User: How does this 74-residue minibinder sit on its target, a HicB family protein from Pseudomonadota?

Target: MAGGEMDIDGFKATVAFDPEIGLFRGEFLGIGGGGDFYAASEEELEREGRLSLRTYLELCAENGIDPRSREPGTPGAGGT

Starting design: PRYVTKEQFLRELKEVAKEYGRDKVLAVLKLVREKYGPIAVMPDPKTGKWIIVGPKGAVTEEELRRIIREAIRQ

The two are predicted to dock like this:
Amino acid sequence: MAGGEMDIDGFKATVAFDPEIGLFRGEFLGIGGGGDFYAASEEELEREGRLSLRTYLELCAENGIDPRSREPGTPGAGGT
Amino acid sequence: PRYVTKEQFLRELKEVAKEYGRDKVLAVLKLVREKYGPIAVMPDPKTGKWIIVGPKGAVTEEELRRIIREAIRQ
């Protein structure tokens, strides 16, 4: 209902109800990319967040990106 | 192809909600899941913008438009 945080598999996400779409929406904190996930209830939102996170982690692995980096990932982005 | 940014995706969902209600937004999200899998947000290496990507590829503007039209018909 109100804005808050959710911990999904050790990653923190912000969650809030978006009245313009009529759904809860979540985004992950402190990672360079992440999830974008939606659901009609908070319980469903956690499930959707786990699926979104899994996609993100798999894409990071495929592209050689550290999923906990705070910079947008590209292969070889360690030039900072 | 033009890939859908995070901001565009949210804007399109808001438009669907406004015109057709949240049940149609849920229908859009279901079809996106079927065609692309569970989505995440990744940077587009060419533009630097956050785009919507699933295991089956990045969501294009053209495909999202088709998905919305299909969802509204349901």

Expert: The binder's first strand lies along a glycine-rich target loop, with V41 hydrogen-bonded, backbone to backbone, to target G34. Binder A40 and M42 rest against the target helix carrying T55, Y56 and L59. The binder's first two helices cover target I21, L23 and Y38, with salt bridges nearby, while W50 on its second strand meets target G32, G33 and P72. All structures and outcomes here are computed, so experiments might show different effects on binding.

User: What do G48F and K49E do together?

Expert: They give a predicted gain, and this becomes the working design. Neither second-strand position starts with a steady target contact. F48 now grazes target P72 and G73, while E49 remains out of contact. Binder P43 also reaches target I65, and W50 reaches target E71. The fit around these loops may improve, but neither substitution can be credited alone.

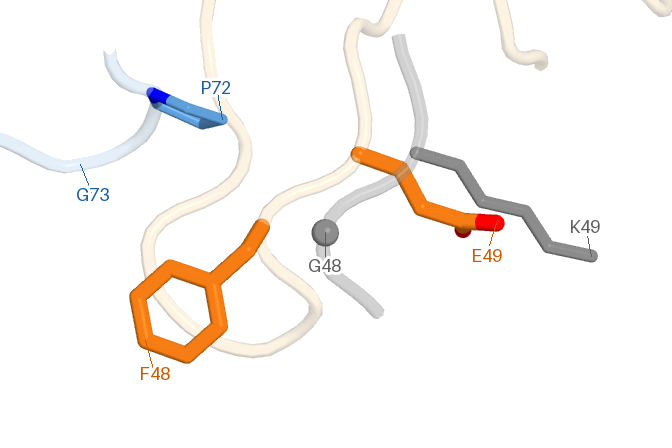
G48F and K49E are shown with target P72 and G73, with old side chains gray, new ones orange and target residues blue. Throughout, dashed lines are the polar contacts of just the one model drawn; a bond that most other predictions lack is treated as absent in the text.

User: What about K14H in the first helix?

Expert: It scores below the working design. Histidine hydrogen-bonds to target D18 and E20 and still touches I21, but lysine's salt bridge to E20 disappears, as does binder P43's contact with target I65. A mostly uncharged histidine may be a poorer partner for this acidic patch.

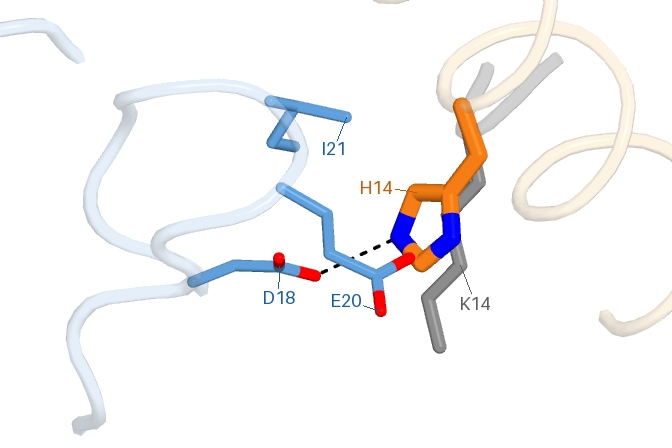
K14H is shown with target D18, E20 and I21.

User: And R22F in the second helix?

Expert: It is predicted to be neutral, so R22 stays. Arginine hydrogen-bonds to the backbone of target G22. Phenylalanine cannot, and instead lies against I21 and G22, while binder A17 loses touch with I21. These changes may roughly cancel.

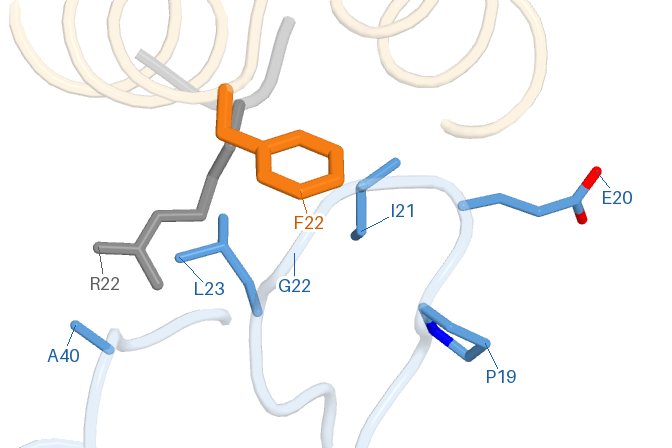
R22F is shown with target residues including I21, G22 and L23.

User: How does L29D fare?

Expert: It brings a large predicted loss. This second-helix leucine rests against target Y38, whereas aspartate gives up that contact and puts a negative charge near target E48. Binder F9 also leaves Y38. Lost hydrophobic contact and charge repulsion probably both contribute.

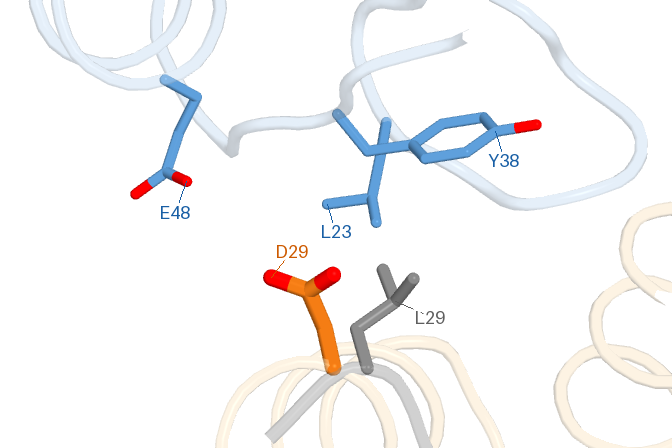
L29D is shown with target L23, Y38 and E48.

User: What happens with R22A?

Expert: The design scores about level and is not kept. Alanine loses the hydrogen bond to target G22 but still touches that residue, and binder V25 gains contact with target I21. Together with R22F, this suggests that the bond is dispensable.

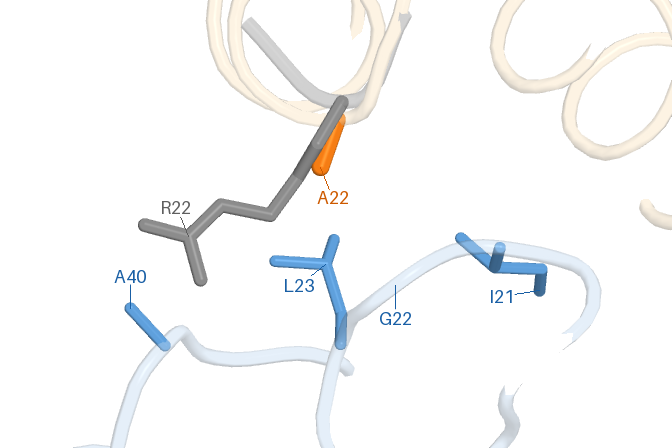
R22A is shown with target I21, G22, L23 and A40.

User: What does A40T do in the first strand?

Expert: It is predicted to be beneficial and joins the working design. Threonine keeps alanine's contacts with target T55 and Y56 and adds hydrogen bonds to the side chain and backbone of S52. Next door, binder V41 gains a backbone bond to target G35. A compact side chain with a hydroxyl seems well suited to this spot between the target's helix and loop.

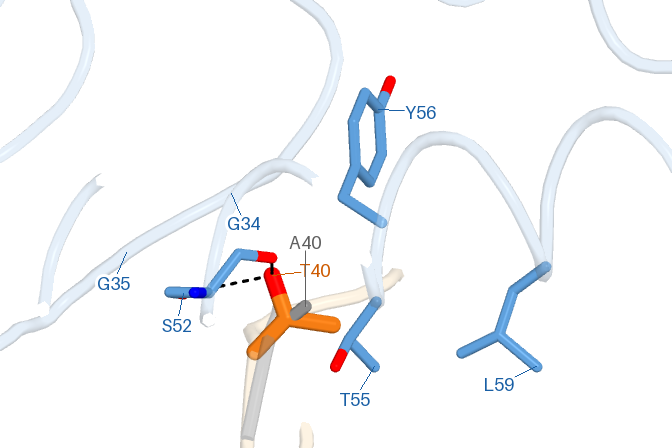
A40T is shown with target residues including G35, S52, T55 and Y56.

User: And V41K with P55T?

Expert: That design scores far below the working design. K41 touches target G33 and G35 but lacks valine's backbone bonds to G34 and G35. In a binder loop, the new threonine touches target T55 as proline does, though binder P38 loses its backbone bond to that residue. Disrupted backbone pairing is a plausible cause, since valine favors strand geometry, but the substitutions are not separated.

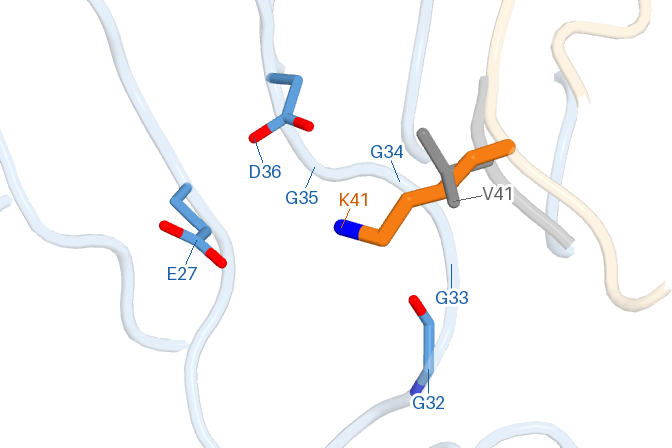
V41K is shown with target residues including G33, G34, G35 and D36.

User: What about Q8E?

Expert: Essentially no change is predicted, and Q8 stays. Neither glutamine nor glutamate at this first-helix position makes steady contact with the target, which probably explains why the added charge is tolerated.

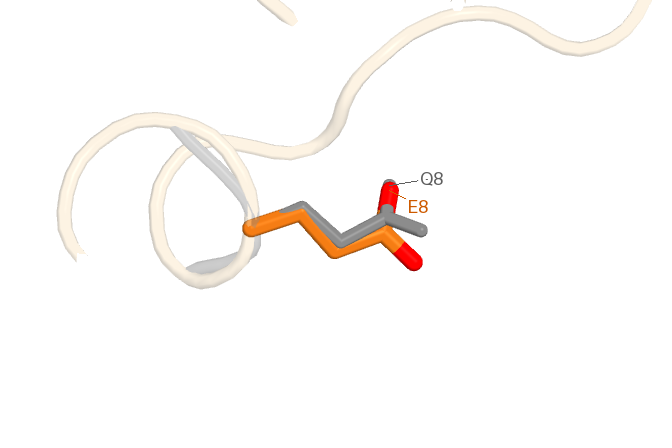
Q8E is shown with no target residue close enough to be drawn.

User: How do K14R and T40A fare together?

Expert: The pair is predicted to be deleterious. R14 forms salt bridges with target D18 and E20, where lysine bridges only to E20. However, binder A40 cannot make threonine's bonds to target S52, and V41 loses its backbone bond to target G35. Undoing the favorable A40T probably contributes, while arginine's own effect remains unknown.

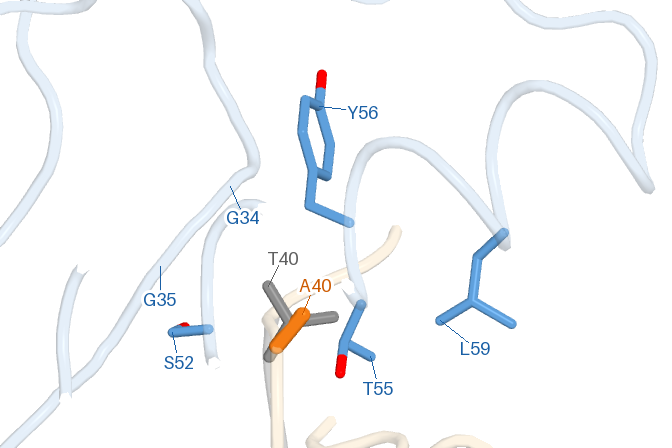
T40A is shown with target residues including G35, S52, T55 and Y56.

User: What does T40K do?

Expert: The predicted loss is large. The binder can no longer be placed reliably on the target, so lysine's contacts are unknown. A long, charged side chain may simply not fit where threonine nestles against target S52, T55 and Y56.

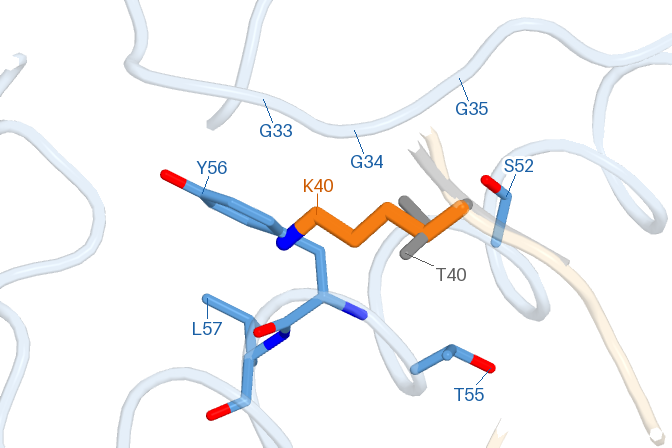
T40K is laid onto the earlier design's pose, with target residues including G34, S52, T55 and Y56.

User: And A17V in the first helix?

Expert: It scores below the working design. Both side chains touch target I21, but with valine, binder V25 loses I21 and binder P43 loses target P72, although R22 gains target L23. The extra branched bulk may shift how the binder sits.

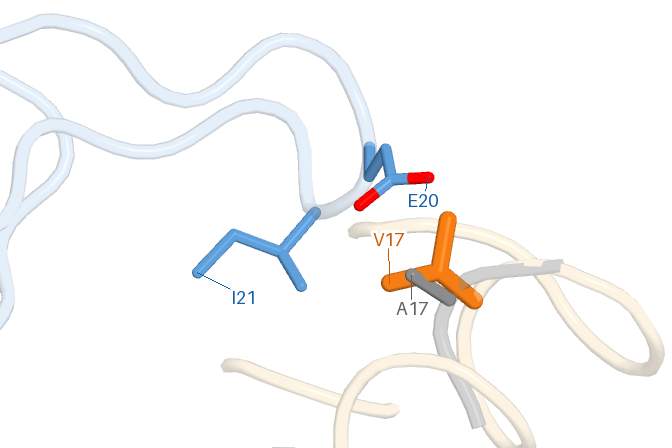
A17V is shown with target E20 and I21.

User: What happens with K6R and V53E?

Expert: Together they yield a predicted gain, and both enter the working design. In the first helix, R6 keeps lysine's salt bridges to target E27 and D36, while lying near the like-charged R25. On the second strand, E53 rests against target L59 as valine does. Binder P43 regains target I65, and W50 regains target E71. Contacts at the substituted positions do not explain the gain or show which substitution matters.

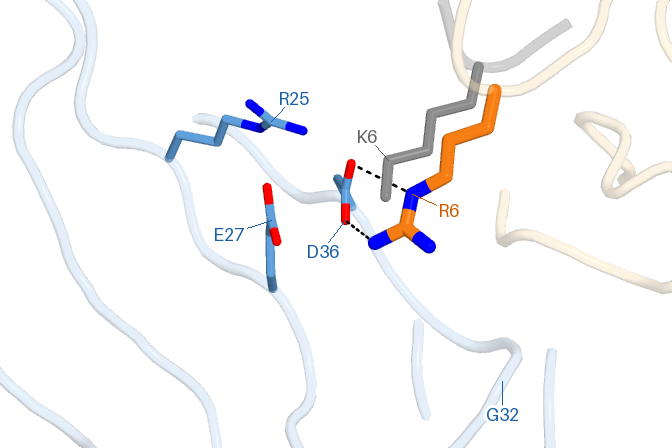
K6R is shown with target R25, E27, G32 and D36.

User: How about L10S with P38L?

Expert: This combination is predicted to be deleterious. In the first helix, L10 lies against target R25, whereas serine only brushes target Y38. In the loop, L38 preserves proline's contact with target L51 and its backbone bond to T55. Binder T40 and V41 lose their bonds to target G35, though T40 gains one to G34. Losing either leucine's nonpolar surface or proline's rigidity could be responsible.

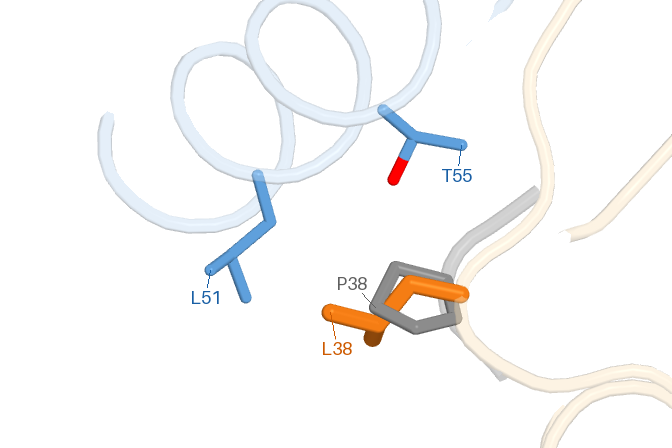
P38L is shown with target L51 and T55.

User: What does V41S do?

Expert: It gives a predicted loss. Serine hydrogen-bonds to target D36 but gives up valine's contacts with G33 and G35 and its backbone bonds to G34 and G35. Neighboring binder T40 also loses its bonds to target S52. Valine may hold the strand in shape for pairing, which would also fit the design containing V41K.

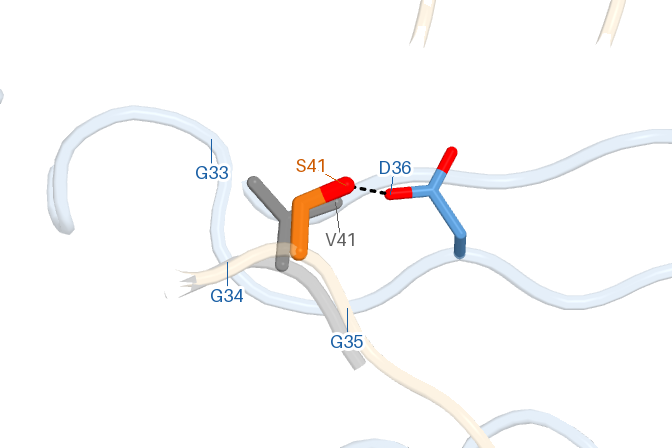
V41S is shown with target G33, G34, G35 and D36.

User: And K14I with F48K?

Expert: They are predicted to be neutral together and are not carried forward. I14 keeps contact with target E20 and I21 without the salt bridge. K48 only skims target P72, G73 and T74, where phenylalanine rests against P72, and binder W50 gains target R70. Neither the salt bridge nor the ring appears essential, though opposing effects could be hidden.

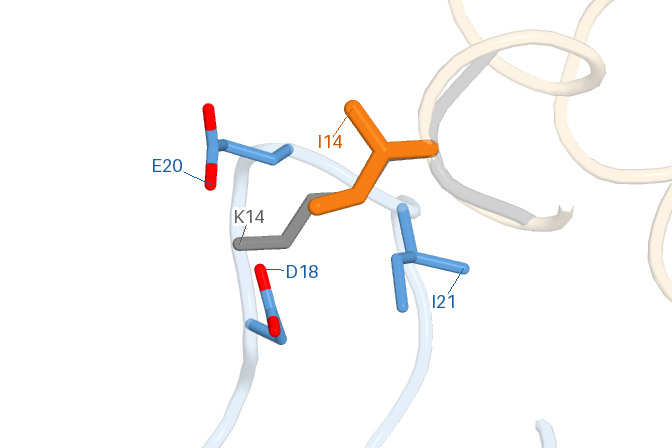
K14I is shown with target D18, E20 and I21.

User: What about K14W with A17F?

Expert: The design scores below the working design. W14 touches target E20 but loses the salt bridge and the I21 contact. F17 spreads across target E20, I21 and G22, where alanine meets only I21. Binder R22 loses its bond to target G22, and V25 loses target I21 and L23. The large rings may crowd this loop, though their separate effects are unknown.

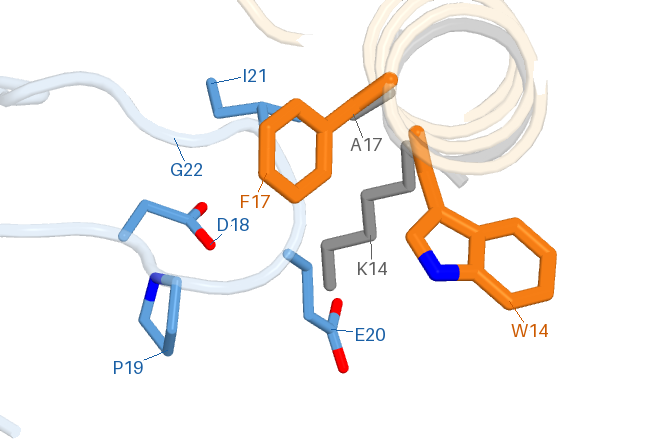
K14W and A17F are shown with target residues including E20, I21 and G22.

User: How does K14I fare with W50S?

Expert: The pair is predicted to be strongly deleterious. I14 again touches target E20 and I21 without a salt bridge. Binder W50 spans target G32, G33, E71 and P72, whereas serine makes no lasting contact. Because K14I also appears in a neutral pair, losing tryptophan's broad ring is the likelier cause, although W50S is never seen alone.

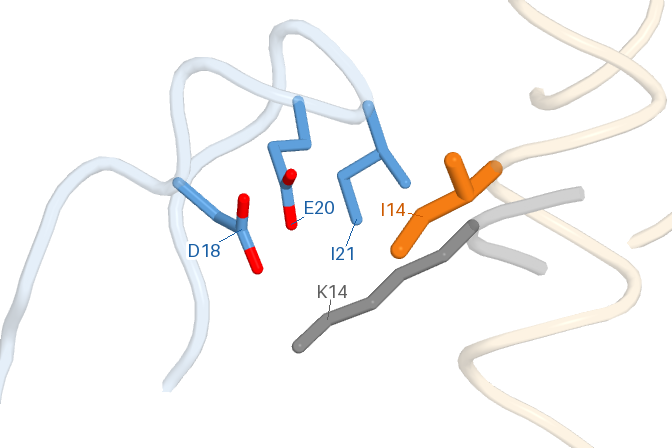
K14I is shown beside target D18, E20 and I21.

User: Which design is best overall?

Expert: The design carrying K6R, A40T, G48F, K49E and V53E scores far above the start, and its interface is predicted with confidence.

Final design: PRYVTREQFLRELKEVAKEYGRDKVLAVLKLVREKYGPITVMPDPKTFEWIIEGPKGAVTEEELRRIIREAIRQ

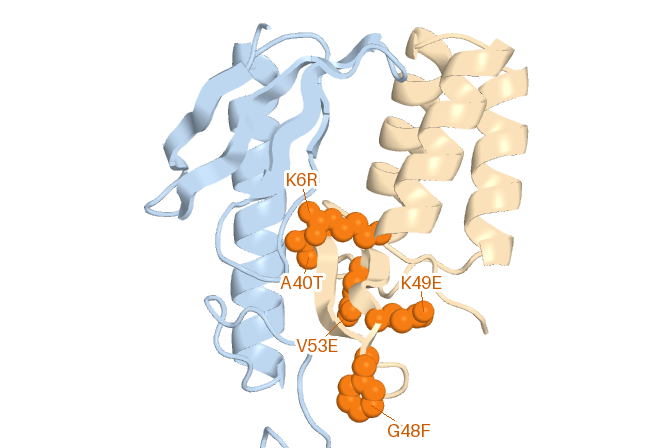
The whole final complex is shown with the target pale blue, the binder pale orange and side chains that differ from the start as orange spheres.

User: What does this target want from a binder?

Expert: The predictions favor a binder strand paired with the backbone of target G34 and G35. On that strand, they prefer a compact, hydrogen-bonding threonine at position 40, facing target S52, and a strand-forming valine at 41. They also favor hydrophobic leucine at binder position 29 against target Y38 and, on less direct evidence, a broad aromatic ring at 50 against target G32, G33 and P72.

In the binder's first helix, small alanine is preferred at 17. Lysine suits 14 beside target E20, although isoleucine may serve, and a positive side chain at 6 complements target E27 and D36. Binder positions 8 and 22 tolerate the substitutions tried.

The predictions argue against a negative charge at binder position 29, a long charged side chain at 40, extra bulk at 17 and, probably, a small polar residue at 50. They also disfavor trading backbone pairing at 41 for a side-chain hydrogen bond, so a new contact should always be weighed against those it displaces.